Designing a nanobody against a DUF6894 domain protein

The binder covers a patch of helix, neighbouring strands and loops on a DUF6894 domain-containing protein from the Rhizobium/Agrobacterium group. This surface mixes acidic side chains with aromatic and aliphatic ones.

Target sequence: MPHYFFHLITADGTERDDEGINFPDLEKAKADAQSSLSEMASDDMAGGRATKYKGVEIADSQGNVVAKVNVNNSVN

Starting nanobody: QVQLVESGGGLVRTGGSLRLSCAASGSTFPILRAKWYRQAPGLQREWIATIWFDFAPKYASSVEGRFTGSRENEETVYLYLNNLEPEDTAVYYCEVRFAASPEKYWGQGTQVTVSS

Modelled complex:
Amino acid sequence: MPHYFFHLITADGTERDDEGINFPDLEKAKADAQSSLSEMASDDMAGGRATKYKGVEIADSQGNVVAKVNVNNSVN
Amino acid sequence: QVQLVESGGGLVRTGGSLRLSCAASGSTFPILRAKWYRQAPGLQREWIATIWFDFAPKYASSVEGRFTGSRENEETVYLYLNNLEPEDTAVYYCEVRFAASPEKYWGQGTQVTVSS
């Protein structure tokens, strides 16, 4: 099962994912990143904070960025 | 099928600590994130923390600095409750979403009671 790394892009820089997680394919990884960004925005609203997230860069095990998911495409 | 069990609640004095556990079984994918909520009698459910597999944890301002979440493994997440106050008395719930799935799962909750 392919292994992907989800690097979070914020206003303050990149929060790197050093562990990664297995997904059946890239489309599942992209959908999961979209959902996660939407949940983070909802959590920030619930916590009274402005969201600072811009997107997720999905990388493979060789470090190649194979997809990007932007926050403006993650609205619930 | 998927089962989710919260545990670790109990009775403690003000200033005490507890470790809550959120344990999942029956999924082929790891926990992607666990959201912790609490609900006191007569009050609305309150989001308090989200513990991500891949991202930094997030906390509500009401618990930030006192509660800390961590992932034990792909099936278990902990929430450490420190410096507990009577206002923290509630049933604590864990909502889990697994990787590669949009479905969300809840347990039955674990009671936390903080005495003065």

None of these binders has been made or tested; all structures and binding effects are computed. Residues are numbered sequentially along each chain, without an antibody numbering scheme. Every swap is in the binder, and each mutant is built on and compared with the baseline, the best design so far.

1. Q: CDR2's W52 rests on target S36, E39 and M40. In CDR3, R97 bonds with target D32, S36 and E39, and A100 meets target F23 and D32. Is predicted binding gained or reduced with W52S+R97L+A100V? A: Greatly reduced. The model cannot place this mutant reliably. Losing a large ring and a positive charge beside the acidic helix probably hurts, though no swap is isolated.

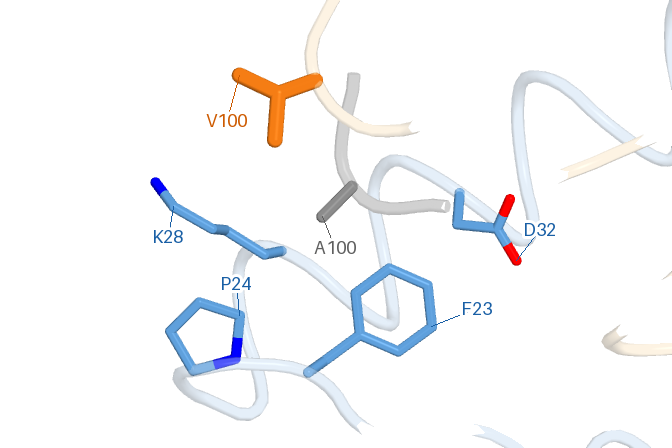
A100V near target F23, P24, K28 and D32, with the old side chain gray, the new one orange and target residues blue. The close-ups each come from a single predicted structure, whose polar contacts are dashed; some don't hold up in repeat predictions, and the text doesn't count them.

2. Q: CDR1's K35 touches target E39 and forms a salt bridge with target D43, while CDR2's F55 lies against target F6, L8 and M40. In the model, does K35R+F55S tighten or loosen the complex? A: It loosens the complex severely, leaving no dependable pose. Arginine keeps the charge, so stripping the ring from a hydrophobic patch is the likelier cause, but either swap may contribute.

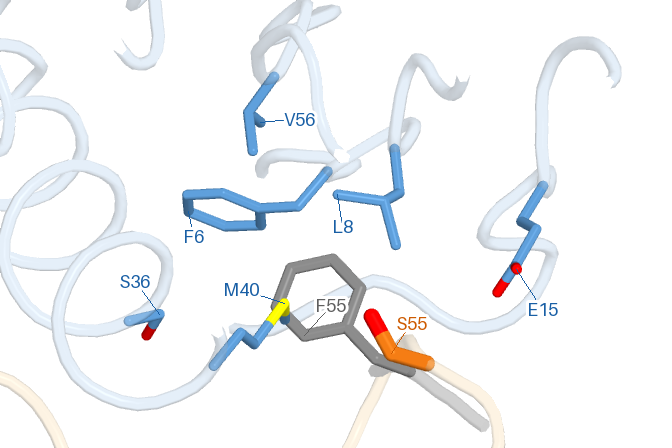
F55S, laid onto the earlier design's pose, with target F6, L8, M40 and V56.

3. Q: Binder A56 grazes target E15, binder K58 hydrogen-bonds to target Y53, and binder A99 touches target F23. How is the computed favourability of binding affected by A56S+K58R+A99I? A: It goes up, and this mutant becomes the baseline. S56 hydrogen-bonds to target E15, R58 adds a salt bridge to it while still holding target Y53, and I99 stays on target F23. Elsewhere, binder K35 gains a salt bridge with target E39, and binder D54 leaves the like-charged target D17. Better pairing with acids plausibly helps, but the swaps share the credit.

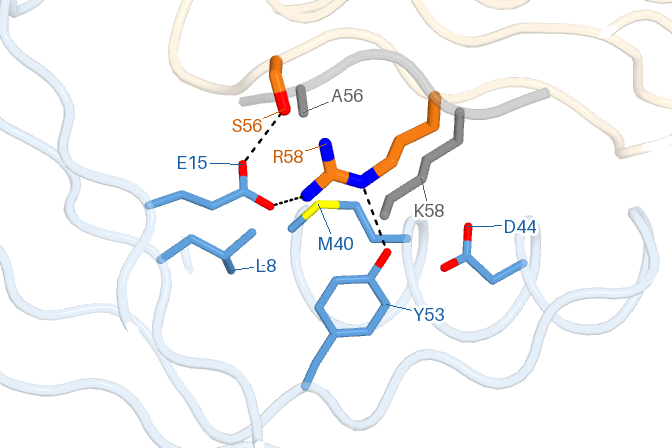
K58R and A56S near target E15 and Y53.

4. Q: CDR1's L32 touches target D32, and K35 pairs with target E39 and D43. Binder A100 sits against target P24 and K28, its backbone bonded to target D32. Up, down, or flat: predicted binding after L32F+K35T+A100T? A: Far down, with no trustworthy placement. Threonine cannot replace the lysine's salt bridges, and the larger residues at 32 and 100 may add crowding.

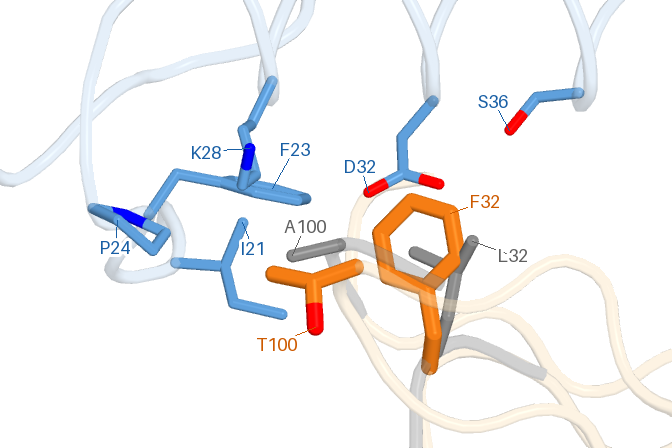
A100T and L32F near target P24, K28 and D32.

5. Q: CDR2's D54 now lies against target F6 and I21. Predict the direction in which D54K shifts affinity. A: Neither direction; modelled affinity is about unchanged, and the baseline stays. K54 forms a salt bridge with target D17 and a hydrogen bond to target G20's backbone, but leaves the hydrophobic pair. Binder R58 also trades target E15 for D44. Gains and losses appear to cancel.

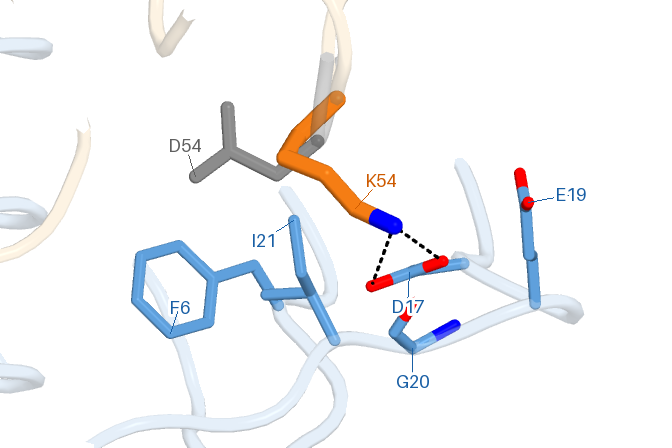
D54K among target F6, D17, G20 and I21.

6. Q: With binder D54 still against target F6 and I21, is predicted binding gained or reduced with D54V? A: Gained, and V54 joins the baseline. Valine keeps both neighbours and also touches target D17. A compact, uncharged side chain probably suits this partly greasy spot better than an acid that must shed water near another acid.

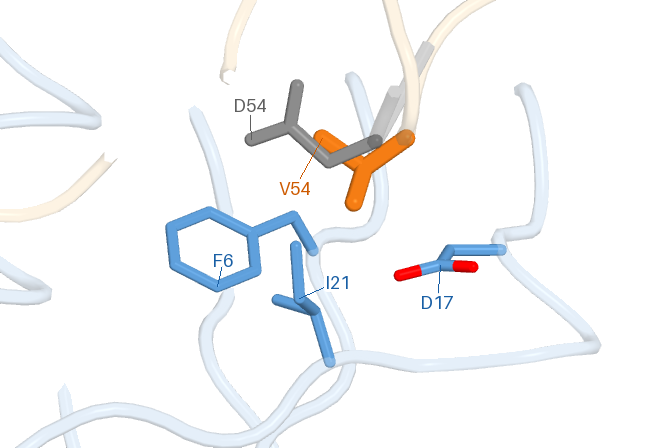
D54V beside target F6, D17 and I21.

7. Q: Binder W52 spans S36, E39 and M40 on the target's helix. In the model, does W52Y tighten or loosen the complex? A: It loosens the complex. Tyrosine reaches only target M40, and binder K35 loses its salt bridge to target E39. Tryptophan's broader ring seems to cover the helix better and may steady the nearby lysine.

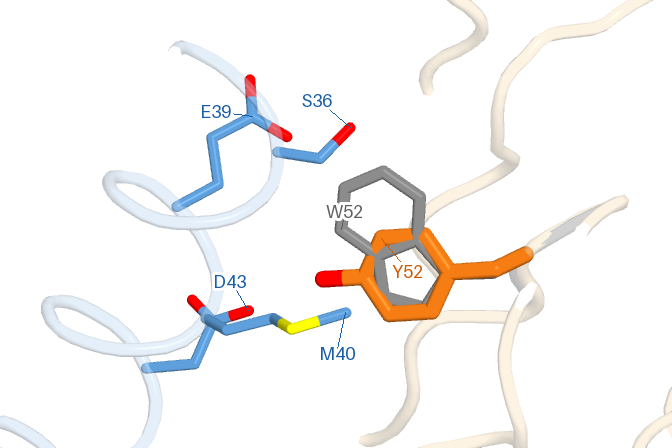
W52Y facing target S36, E39 and M40.

8. Q: Binder S56 and R58 both bond to target E15, and R58 also to target Y53. How is the computed favourability of binding affected by S56Y+R58V? A: It goes down sharply. Y56 still hydrogen-bonds to target E15, but V58 loses both of arginine's partners and lies against target D43. A short, nonpolar side chain among acids is the likelier culprit, although tyrosine's bulk could also matter.

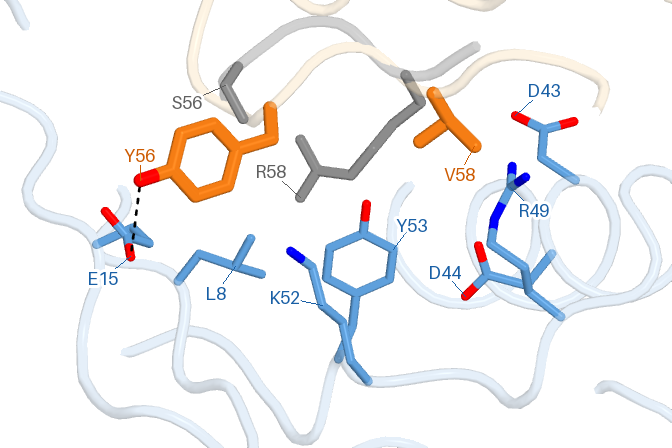
R58V and S56Y near target E15, D43 and Y53.

9. Q: CDR2's T50 hydrogen-bonds to target D43, and F55 nestles among target F6, L8, S36, M40 and V56. Up, down, or flat: predicted binding after T50P+F55L? A: Steeply down, and the model settles on no convincing complex. Proline removes the hydroxyl and may distort the binder's strand, while leaucine's smaller side chain may underfill the patch. Their effects cannot be separated.

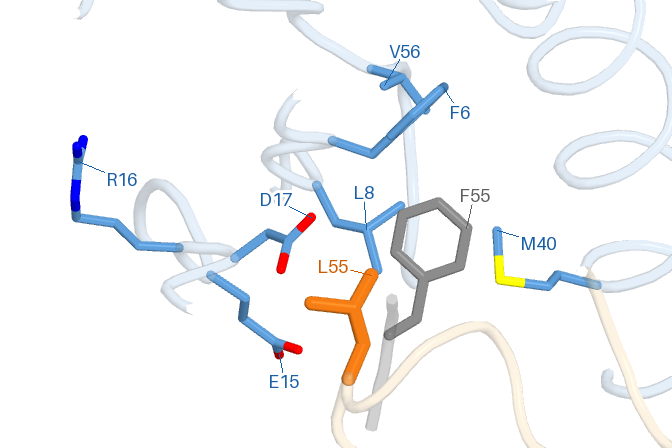
F55L with target F6, L8, M40 and V56.

10. Q: Binder F53 has no lasting contact with the target, and binder S56 hydrogen-bonds to target E15. Predict the direction in which F53Q+S56L shifts affinity. A: Upward; predicted affinity rises, and both swaps enter the baseline. Q53 touches target I21, while L56 lies along target E15 and bonds to it through the backbone. The added packing may explain the gain, as may removing an idle ring.

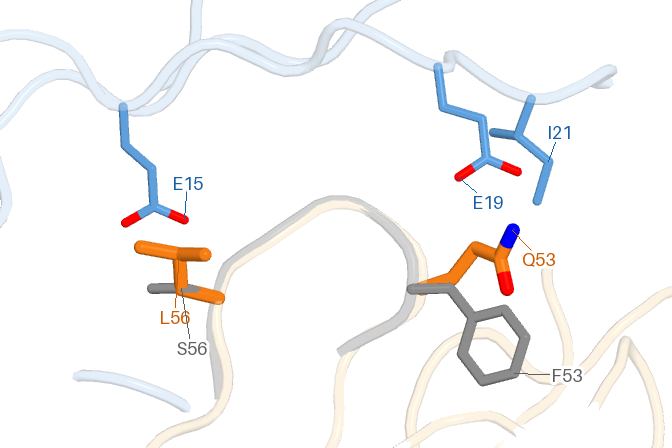
S56L and F53Q near target E15 and I21.

11. Q: Binder A100 touches target P24 and K28, with a backbone hydrogen bond to target D32. Is predicted binding gained or reduced with A100D? A: Reduced. Aspartate only brushes target K28, forming no salt bridge, and the backbone bond disappears. Binder R97 also loses its hydrogen bond to target S35. Repulsion from target D32 may push the loop away.

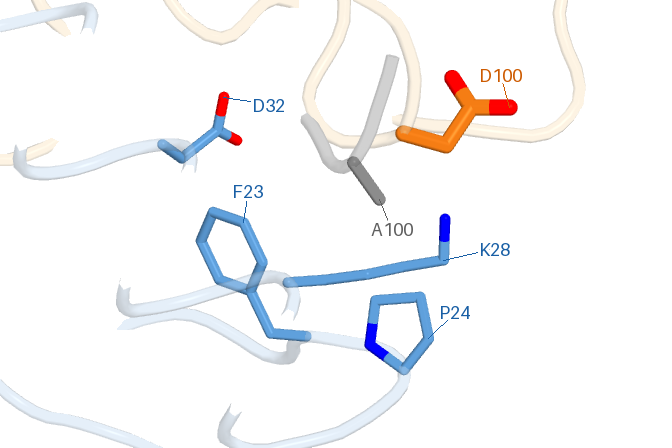
A100D near target P24, K28 and D32.

12. Q: Binder Q53 touches target I21, binder V54 meets target F6, D17 and I21, and CDR3's S101 skims target D32. In the model, does Q53L+V54M+S101D tighten or loosen the complex? A: Neither; the modelled binding is much the same, so the baseline stands. L53 keeps target I21, M54 keeps target F6 and I21, and D101 makes no consistent contact. Preserved hydrophobic packing probably suffices, though opposing effects could be hidden.

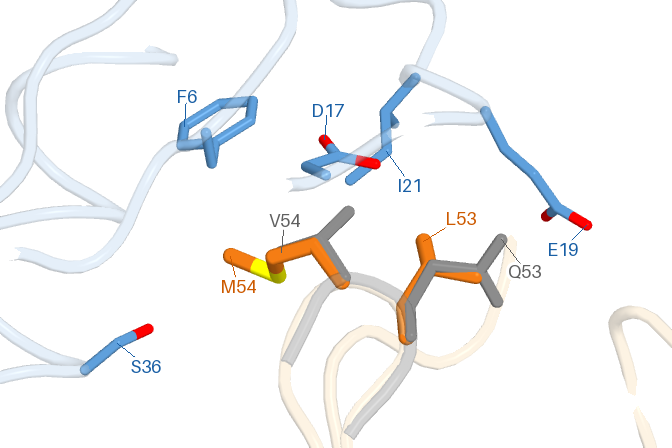
V54M and Q53L near target F6, D17 and I21.

13. Q: Binder L56 lies along target E15, binder I99 on target F23, and binder A100 by target P24, K28 and D32. How is the computed favourability of binding affected by L56R+I99H+A100Y? A: It goes down. R56 keeps leucine's contacts without adding a salt bridge. H99 gains target I21 and D32, and Y100 gains target F23, but CDR1's F29 and L32 lose touch with the target. The bulkier CDR3 may be displacing CDR1.

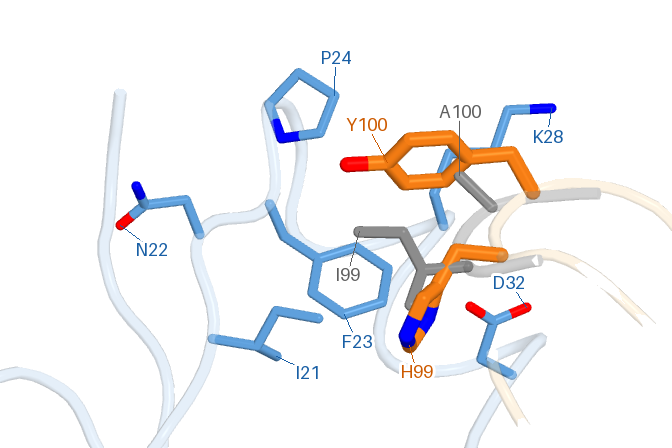
A100Y and I99H near target I21, F23, P24, K28 and D32.

14. Q: Binder L32 touches target D32, binder R58 holds target E15 and Y53, and binder I99 rests on target F23. Up, down, or flat: predicted binding after L32I+R58Q+I99A? A: Roughly flat, and nothing is carried forward. I32 makes only glancing contacts, and A99 still reaches target F23. Q58 gives up the salt bridge but hydrogen-bonds to target D44, Y53 and the backbone of M40. These bonds may compensate in a way valine's side chain cannot.

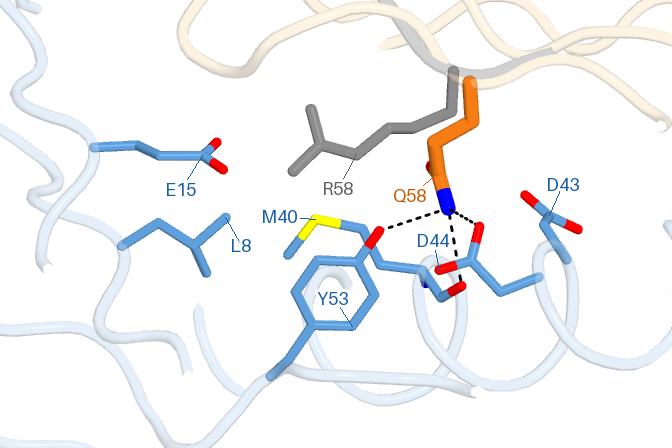
R58Q among target E15, M40, D44 and Y53.

15. Q: Binder L32 sits against target D32, while binder R97 forms salt bridges with target D32 and E39 and a hydrogen bond with target S35. Predict the direction in which L32S+R97Y shifts affinity. A: Downward; modelled affinity drops. Y97 merely leans on target E39, and binder A100 loses its backbone bond. Target D32 picks up binder S32 and R33 instead, apparently too little to replace an arginine spanning both acids.

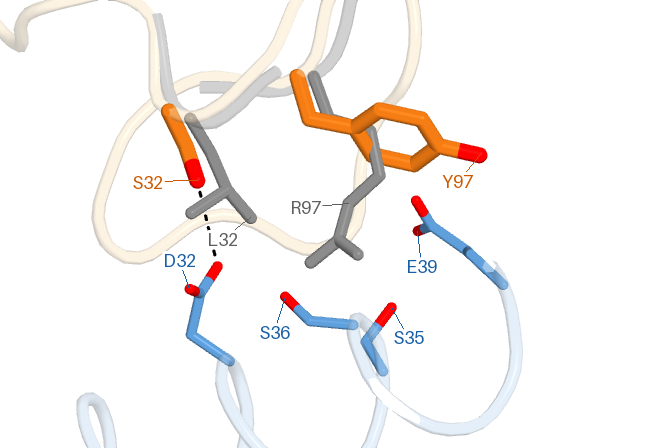
R97Y and L32S near target D32, S35 and E39.

16. Q: Binder W52 covers target S36, E39 and M40, and binder V54 touches target F6, D17 and I21. Is predicted binding gained or reduced with W52Y+V54K? A: Greatly reduced. Y52 again keeps only target M40, and binder K35 loses its salt bridge to target E39. K54 pairs with target E19 but leaves target F6. Two costs probably combine: tyrosine is unfavourable alone, and lysine only matches the aspartate that valine outperforms.

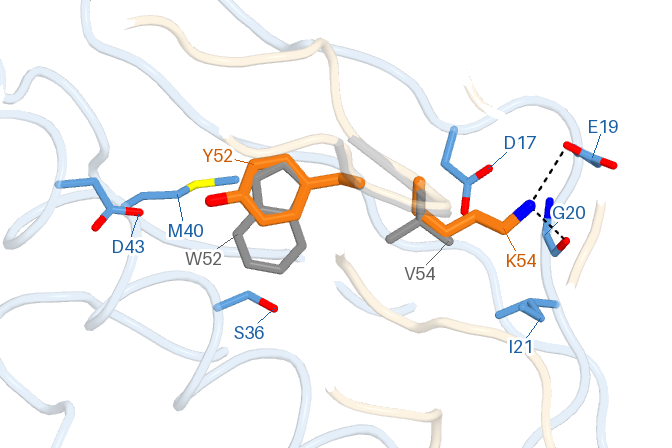
V54K and W52Y near target D17, E19, I21 and M40.

The best design is mutant 10, which differs from the start by F53Q+D54V+A56L+K58R+A99I. It is predicted to bind far better than the start, with a confidently modelled interface.

Final nanobody: QVQLVESGGGLVRTGGSLRLSCAASGSTFPILRAKWYRQAPGLQREWIATIWQVFLPRYASSVEGRFTGSRENEETVYLYLNNLEPEDTAVYYCEVRFIASPEKYWGQGTQVTVSS

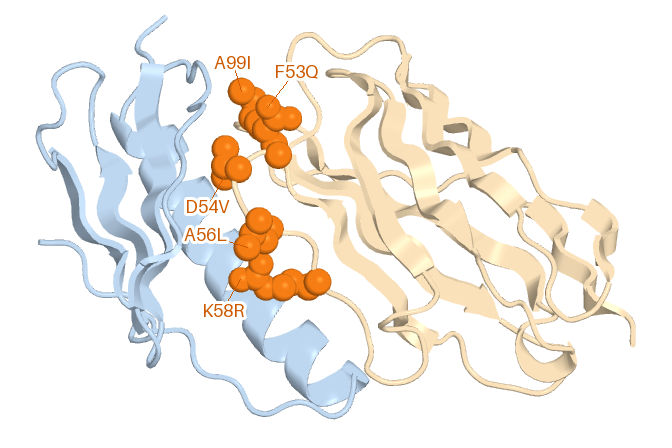
The whole final complex, with the target pale blue, the binder pale orange and side chains that differ from the start as orange spheres.

Against this target, the predictions favour positive charge facing the acidic helix: binder K35 and R97, supported by R33, pair with target D32, E39 and D43, and binder T50 adds a hydrogen bond. They also favour tryptophan at binder 52 across the helix and phenylalanine at binder 55 against target F6, L8 and M40. Of these positions, only 52 is changed alone, so the others rest on contacts and combined swaps.

Around this core, the model prefers a hydrophobic residue such as valine at binder 54 and a long hydrogen-bond donor, arginine or perhaps glutamine, at 58. Leucine at 56 works alongside glutamine at 53, and both 53 and 99 seem tolerant of some variation. Binder 100 is best left as alanine, with its backbone bonded to target D32. The predictions argue against shrinking the central aromatics, removing the charges that face the helix, putting a charge at 54 or an acid at 100, and crowding the tip of CDR3.